# Editing a nanobody against a stress-response A/B barrel protein

The target is a stress-response A/B barrel domain-containing protein from Bacillota.

Target sequence: MKHIVLIKLKERTEENQSAVAGILKKMNVLTIPYVHSFYVGEDFLNSDRSYDVLLEVDLDKNDLEKYASNPFHLMIKKEFAPYMDHSVTIDVD

Starting nanobody, numbered sequentially along the chain: QVQLVESGGGLVQAGGSLRLSCAASGSISKTYITGWYRQAPGKQRELVAAISYRGFTAYADSVKGRFTLSRDNAKNTVYLQMNSLKPEDTAVYYCNVFSDGTYWGQGTQVTVSS

Structure prediction before any mutation:
């Protein structure tokens, strides 16, 4: 399954996008080994409807709860929280 | 380039304590995460404890309440205080930095005898 997060920043700058993307990229198979892949993207369009940073997590549906409570994942969320205005998610097969 | 120097491993009896140190030198980004991993023979390397640039911590469930990670930013050094050690804590402990790349120390052996 894919767990997809779109992050809207309090202040959209290249520096802030890069900082959040850099923090998110610390999540990988070395840090969270049961995840199949992580993808992090920085938005380039910056339209009125754009979000600012994308996280896509590919994992087994049975691991989703373990991922949600993973201590490294939770530390990552705290680390970028000062940059974040809000986020939205979608979970798909 | 980041270089890591680990110290503080050794042999200890169950219930004992050790303090691991990891000194980092070189260029480190403000998005870095640093901490400790361990690998026992025949097992995968696993997270023990990590600390983010802003100071948030993560601990493996197996060490929570027994191990404490701390950081001295002036010395670019992280410490792992390991209390109430158990034989299952026996492993090679690796210091790690995730920065603009991934960097590992050479490892230090911790052996806990019963």
């Amino acid at each position: 399954m894919k767990h997809i997060v779109l992050i809207k920043l309090k202040e959209r700058t290249e520096e802030n996008q890069s900082a959040v993307a850099g923090i998110l990229k610390k999540m990988n198979v070395l840090t969270i080994p049961y995840v199949h892949s992580f993808y992090v993207g920085e938005d380039f369009l910056n339209s009125d409807r754009s979000y600012d940073v994308l996280l896509e997590v590919d994992l087994d549906k049975n691991d989703l709860e373990k991922y949600a409570s993973n201590p490294f994942h939770l530390m990552i969320k705290k680390e970028f929280a000062p940059y974040m205005d809000h986020s939205v998610t979608i979970d798909v097969d | 380039q980041v270089q890591l120097v680990e110290s503080g491993g050794g042999l200890v009896q169950a219930g004992g304590s050790l303090r691991l140190s990891c000194a980092a030198s070189g260029s480190i980004s403000k998005t870095y995460i640093t901490g400790w991993y361990r690998q026992a023979p025949g097992k995968q390397r696993e997270l023990v404890a990590a600390i983010s640039y802003r100071g948030f911590t993560a601990y493996a469930d197996s060490v929570k309440g027994r191990f404490t990670l701390s950081r001295d930013n002036a010395k670019n050094t992280v410490y792992l205080q390991m209390n109430s050690l158990k034989p299952e804590d026996t492993a090679v402990y690796y210091c790690n930095v995730f920065s603009d790349g991934t960097y590992w120390g050479q490892g230090t052996q911790v052996t806990v005898s019963s």

Nothing here has been measured: every structure and every effect on binding is a computed prediction.

## 1. Binder positions 33 and 99

Is a candidate with serine in place of Ile33 and glycine in place of Ser99 predicted to bind worse than the starting design?

Result: Yes, it is worse. Ile33, in CDR1, rests against the target's Lys26, Phe72 and Met75, whereas serine only hydrogen-bonds to Lys26. Position 99 grazes Lys26 either way. Contacts with the target's Val29 appear, but the binder's Thr31 leaves Ala19 and Ile23. Lost nonpolar packing is a likely cause, though neither edit is tested alone. The starting design remains the current lead.

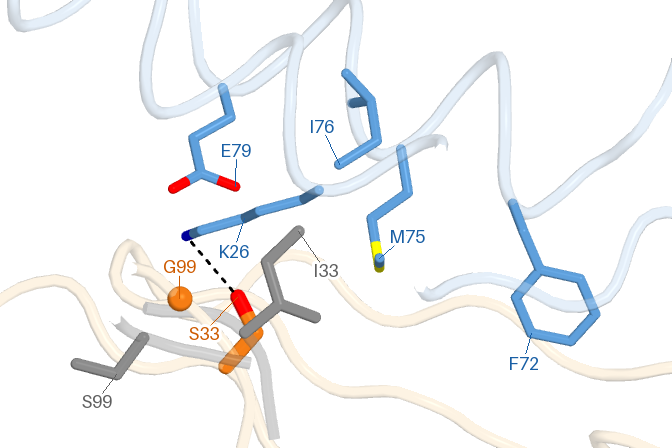
Serine in place of Ile33 and glycine in place of Ser99, with old side chains gray, new ones orange and target residues, including Lys26, Phe72 and Met75, blue. Each close-up shows one of several predicted models, with close polar atoms joined by dashes; a bond that most other predictions lack is treated as absent in the text.

## 2. Binder position 58

Should methionine in place of Ala58 make predicted binding worse than the current lead's?

Result: No, it should bind better. This CDR2 alanine touches the target's Pro71 and Met75, and methionine reaches Phe72 as well. A longer, flexible, nonpolar side chain probably fills out this hydrophobic patch. In the framework, Tyr37 also gains contact with the target's Leu30, and Leu47 with the target's Thr31. This candidate becomes the current lead.

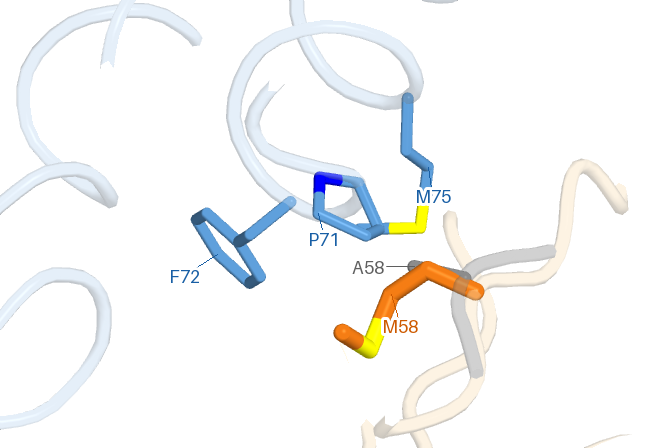
Methionine in place of Ala58, beside the target's Pro71, Phe72 and Met75.

## 3. Binder positions 30 and 102

Do arginine in place of Lys30 and glutamate in place of Thr102 improve the modelled fit with the target?

Result: Yes, predicted binding improves. Position 30, in CDR1, makes no lasting contact before or after. In CDR3, Glu102 just brushes the target's Leu30, where threonine had no steady partner. These contacts do not explain the gain. Both edits pass into the current lead.

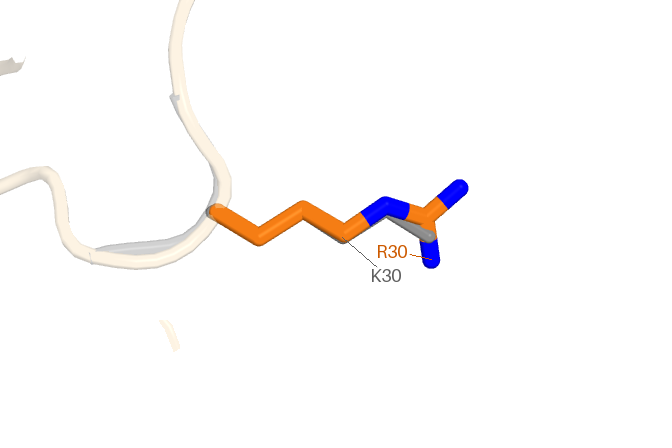
Arginine in place of Lys30, with no target residue close enough to draw.

## 4. Binder positions 33 and 59

Would arginine in place of Ile33 and serine in place of Tyr59 hurt the binder's predicted grip?

Result: Yes, they would weaken it greatly. The candidate cannot be placed reliably on the target. In the current lead, Tyr59 only skims the target's Pro71, while Ile33 sits against Lys26, Phe72 and Met75. A positive charge beside that lysine and its nonpolar neighbors is the likelier problem, though the serine may contribute. Both edits are dropped.

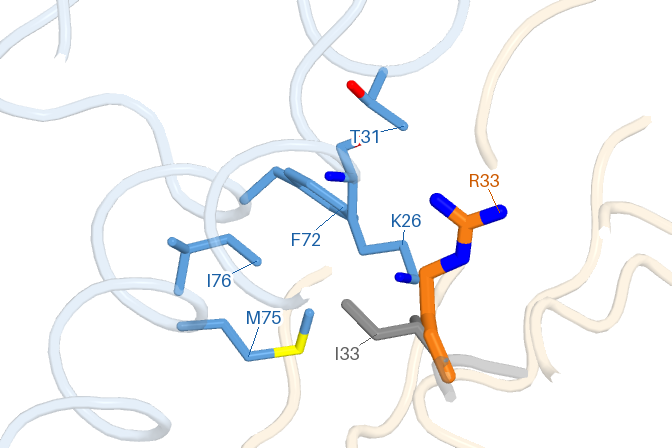
Arginine in place of Ile33, laid onto the earlier design's pose near the target's Lys26, Phe72 and Met75.

## 5. Binder positions 28, 53 and 98

If we put leucine in place of Ile28, histidine in place of Tyr53 and leucine in place of Phe98, is the binder predicted to hold on any differently?

Result: Not really; it is much as before. Position 28 stays off the interface. His53 loses the backbone hydrogen bond that Tyr53 makes to the target's Glu79, and the binder's Arg54 loses its bond to Glu79's backbone. In CDR3, Leu98 leans on the target's Lys26 as phenylalanine does, suggesting that a ring is unnecessary. The current lead stands.

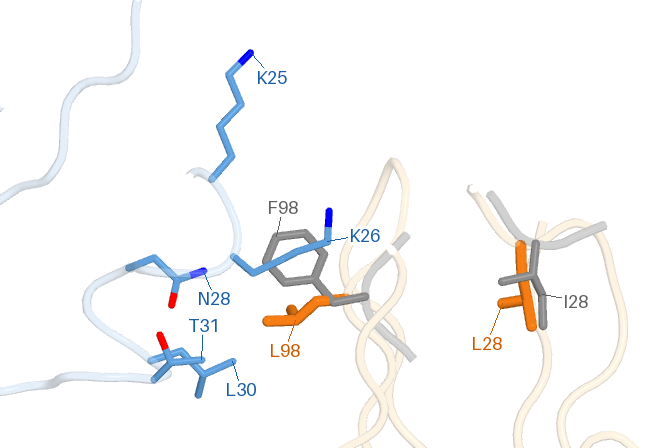
Leucines in place of Phe98 and Ile28, shown with the target's Lys26, Asn28 and Thr31.

## 6. Binder position 98

Is the candidate with isoleucine in place of Phe98 predicted to be worse at binding?

Result: Yes, it is worse. Isoleucine still lies against the target's Lys26, and the binder's Thr31 even gains a hydrogen bond to that lysine, so the contacts do not account for the loss. Unlike leucine and phenylalanine, isoleucine branches right next to the backbone, which may suit this site poorly. The edit is discarded.

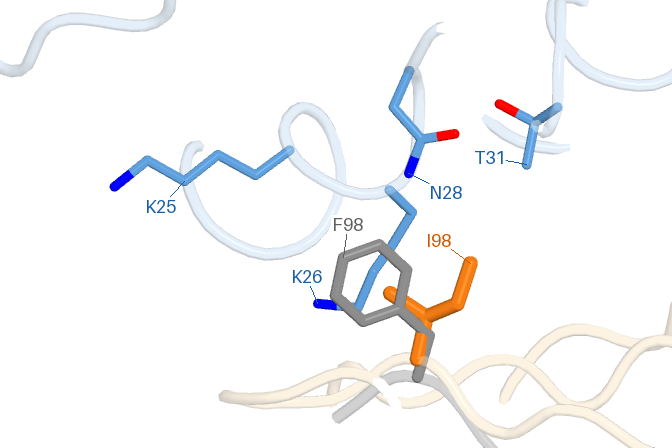
Isoleucine in place of Phe98, near the target's Lys26, Asn28 and Thr31.

## 7. Binder position 58

Should glutamate in place of Met58 be expected to bind worse than the current lead?

Result: Yes, far worse. Methionine covers the target's Pro71, Phe72 and Met75, but with glutamate no dependable binding arrangement emerges. The side chains are similar in length, so charge is the probable cause: a carboxylate would shed water against a patch that offers nothing to pair with it. Met58 stays.

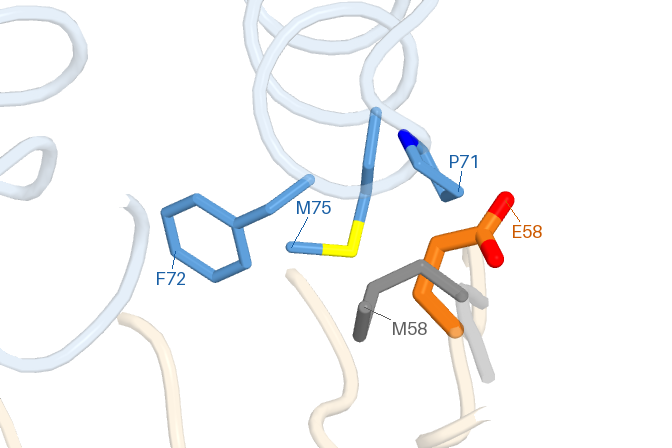
Glutamate in place of Met58, with the target's Pro71, Phe72 and Met75.

## 8. Binder positions 50, 51 and 59

Do valine in place of Ala50, leucine in place of Ile51 and histidine in place of Tyr59 improve the modelled complementarity?

Result: No, predicted binding worsens sharply. The binder's position on the target becomes uncertain. In the current lead, Ala50 nestles against the target's Phe72 and Met75, while Ile51 and Tyr59 only graze Met75 and Pro71 respectively. Alanine may fit that spot too closely to be replaced, but any of these CDR2 edits could be responsible. None is kept.

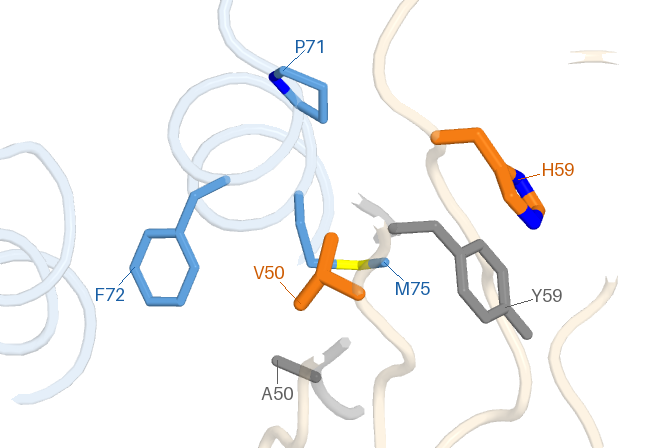
Valine in place of Ala50 and histidine in place of Tyr59, with the target's Pro71, Phe72 and Met75.

## 9. Binder positions 50, 53 and 99

Would serine in place of Ala50, proline in place of Tyr53 and glutamine in place of Ser99 hurt the predicted grip?

Result: Yes, severely. No trustworthy complex forms in the model. Serine brings a hydroxyl to the target's nonpolar Phe72 and Met75. Proline lacks an amide hydrogen and restricts the loop, which could disrupt the backbone bond from position 53 to the target's Glu79. Ser99's backbone bond to the target's Lys26 may also suffer. These effects cannot be separated, and the current lead is unchanged.

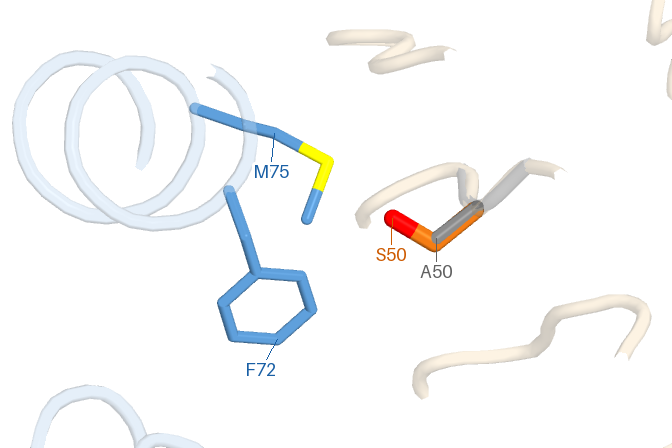
Serine in place of Ala50, laid onto the earlier design's pose beside the target's Phe72 and Met75.

## 10. Binder positions 54, 58 and 98

With serine in place of Arg54 and aspartates in place of Met58 and Phe98, does the modelled binder hold on any differently?

Result: Yes, it is predicted to hold far less well. Its placement is too uncertain to assign new contacts. In the current lead, Arg54 hydrogen-bonds to the target's Glu79 and lies along Pro82, and Phe98 rests on Lys26. Asp58 brings acid to the patch that rejects glutamate in candidate 7, which may be enough to explain the loss. All three edits are dropped.

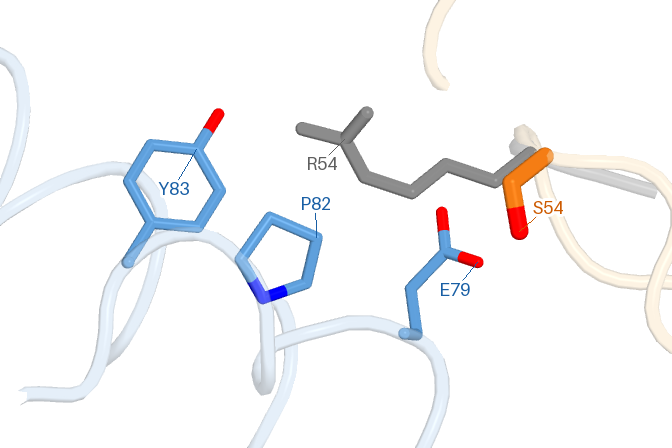
Serine in place of Arg54, laid onto the earlier design's pose near the target's Glu79, Pro82 and Tyr83.

## 11. Binder positions 33, 52 and 58

Is a candidate with leucine in place of Ile33, glutamate in place of Ser52 and tryptophan in place of Met58 predicted to bind worse?

Result: Yes, much worse. It finds no convincing position on the target. Ser52 touches the target's Met75 and hydrogen-bonds to Glu79, which a glutamate would probably repel. Tryptophan may be too bulky, and leucine reshapes the surface facing the target's Phe72 and Met75. No single edit can be blamed, and the current lead stands.

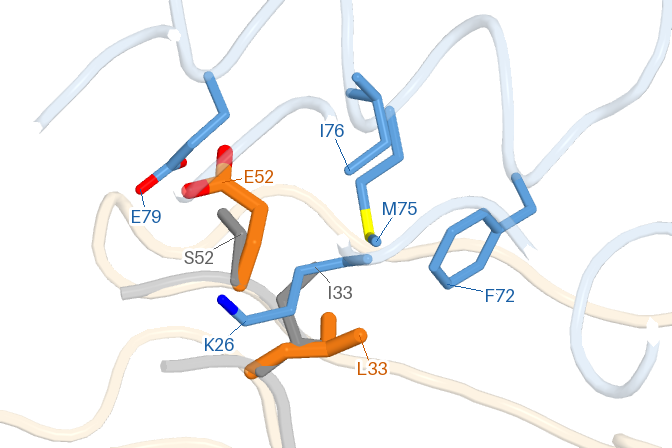
Leucine in place of Ile33 and glutamate in place of Ser52, laid onto the earlier design's pose by the target's Phe72, Met75 and Glu79.

## 12. Binder positions 28, 54 and 98

Should leucine in place of Ile28, asparagine in place of Arg54 and glutamine in place of Phe98 make predicted binding worse?

Result: No, it should be about the same. Leu28 has no steady contact. Asn54 gives up the target's Pro82 but still hydrogen-bonds to Glu79, although the binder's Tyr53 loses its bond there. Gln98 keeps contact with the target's Lys26 and adds a hydrogen bond to Asn28. Gains and losses may cancel, and the edits are not carried forward.

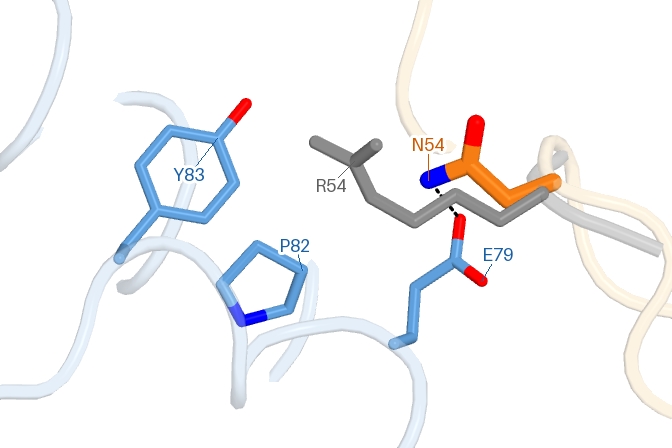
Asparagine in place of Arg54, with the target's Glu79, Pro82 and Tyr83.

## 13. Binder positions 53, 54 and 98

Do phenylalanine in place of Tyr53 and leucines in place of Arg54 and Phe98 improve the modelled fit?

Result: No, predicted binding is essentially unchanged. Phe53 and Leu54 keep their backbone hydrogen bonds to the target's Glu79, and Leu98 still meets Lys26. Arginine's side-chain bond and its contact with the target's Pro82 vanish at no apparent cost, suggesting that this stretch of CDR2 works largely through its backbone. The current lead stays.

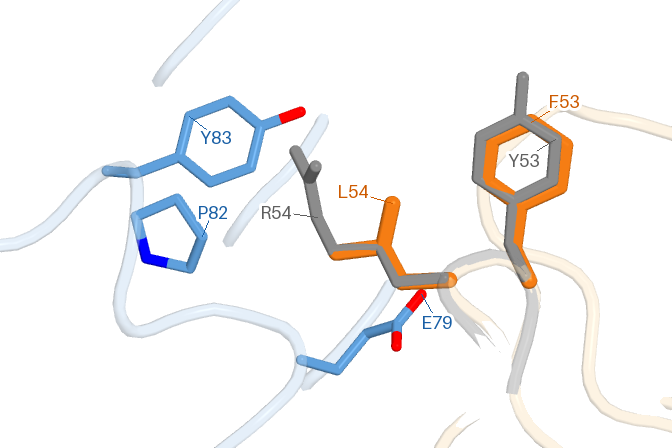
Leucine in place of Arg54 and phenylalanine in place of Tyr53, near the target's Glu79, Pro82 and Tyr83.

## 14. Binder positions 50, 52 and 99

Would phenylalanine in place of Ala50, lysine in place of Ser52 and threonine in place of Ser99 hurt the predicted grip?

Result: Yes, they would weaken it drastically. The model gives no reliable complex. Lysine could in principle pair with the target's Glu79, but Ala50 and Ser52 are small residues already touching Met75, so crowding is plausible. An effect of Thr99 near the target's Lys26 cannot be excluded. The edits are discarded.

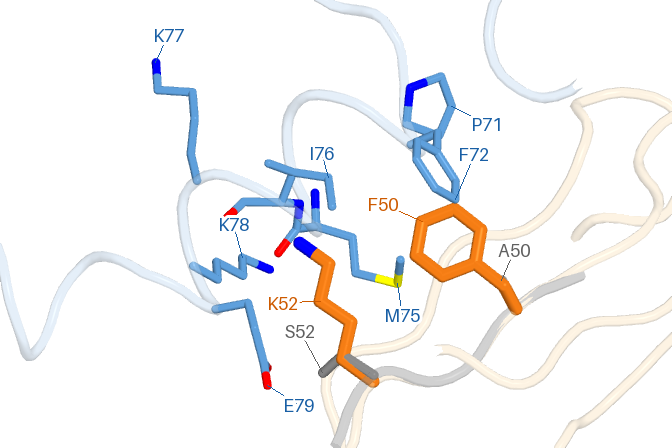
Lysine in place of Ser52 and phenylalanine in place of Ala50, laid onto the earlier design's pose by the target's Phe72, Met75 and Glu79.

## 15. Binder positions 32, 52 and 98

If we put glycine in place of Tyr32, threonine in place of Ser52 and leucine in place of Phe98, is the binder predicted to hold on any differently?

Result: Yes, it holds on better. Thr52 retains serine's contact with the target's Met75 and hydrogen bond to Glu79, while adding a methyl group. Position 32 still skims the target's Lys26, and Leu98 still rests on it. The binder's Thr31 gains contact with Gly22 and a hydrogen bond to Lys26, and Glu102 settles against the target's Leu30, though Leu47 leaves the target's Thr31. Glycine may let CDR1 sit closer, but the credit belongs to the set. This becomes the current lead.

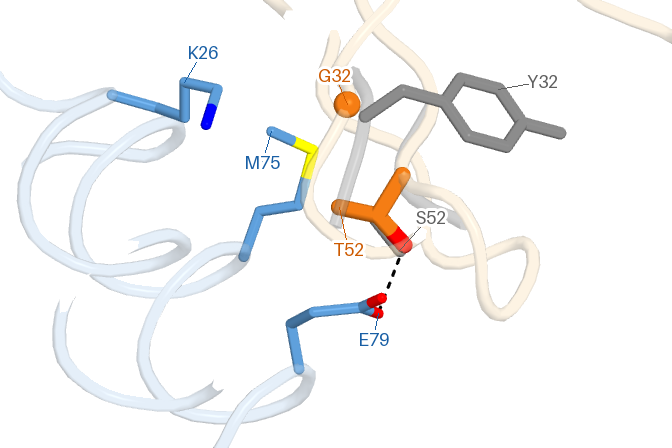
Threonine in place of Ser52 and glycine in place of Tyr32, with the target's Lys26, Met75 and Glu79.

## 16. Binder position 56

Is the candidate with tyrosine in place of Phe56 predicted to be worse at binding?

Result: No, it is about equivalent. Either ring, in CDR2, lies against the target's Lys78 and Glu79, and the added hydroxyl makes no new hydrogen bond. Phe56 stays.

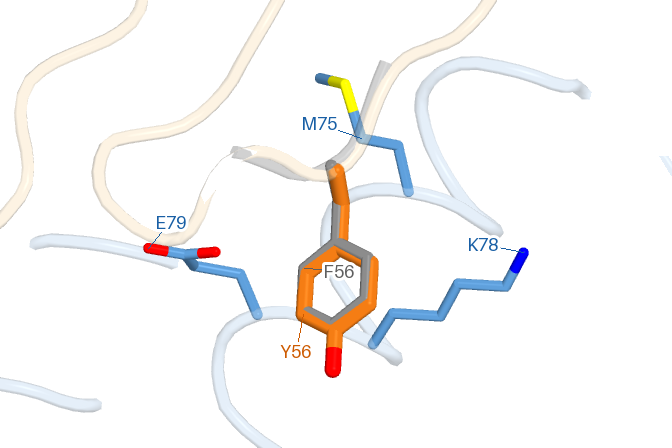
Tyrosine in place of Phe56, beside the target's Met75, Lys78 and Glu79.

## The best design and what the target favors

Candidate 15 is the overall best, with a confidently modelled interface and far better predicted binding than the start. It carries the edits to Arg30, Gly32, Thr52, Met58, Leu98 and Glu102.

Final sequence: QVQLVESGGGLVQAGGSLRLSCAASGSISRTGITGWYRQAPGKQRELVAAITYRGFTMYADSVKGRFTLSRDNAKNTVYLQMNSLKPEDTAVYYCNVLSDGEYWGQGTQVTVSS

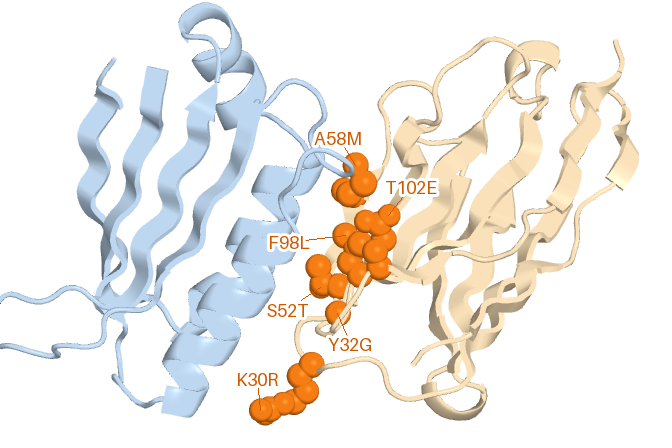
The final complex, with the target pale blue, the binder pale orange and side chains that differ from the start as orange spheres.

The predictions favor nonpolar cover for the target's helical Pro71, Phe72 and Met75, supplied by the binder's Ile33, Leu47, Ala50 and Met58. Methionine at 58 is the only gain traced to a single edit. Every candidate that alters Ile33 or Ala50 fares worse, though always with other edits present.

At the target's Glu79, they favor a small hydroxyl side chain at binder position 52, backbone hydrogen bonds from 53 and 54, and an aromatic ring at 56. The side chains at 53 and 54 have some freedom. Around the target's Lys26, the binder's Thr31 supplies hydrogen bonds, while position 98 accepts phenylalanine, leucine or glutamine. The binder's Tyr37, Glu102 and Trp104 meet the target's Leu30.

The clearest things to avoid are an acid at binder position 58 and isoleucine at 98. Combined edits also caution against polar or charged residues at 33, anything larger than alanine at 50, long charged side chains at 52 and proline at 53.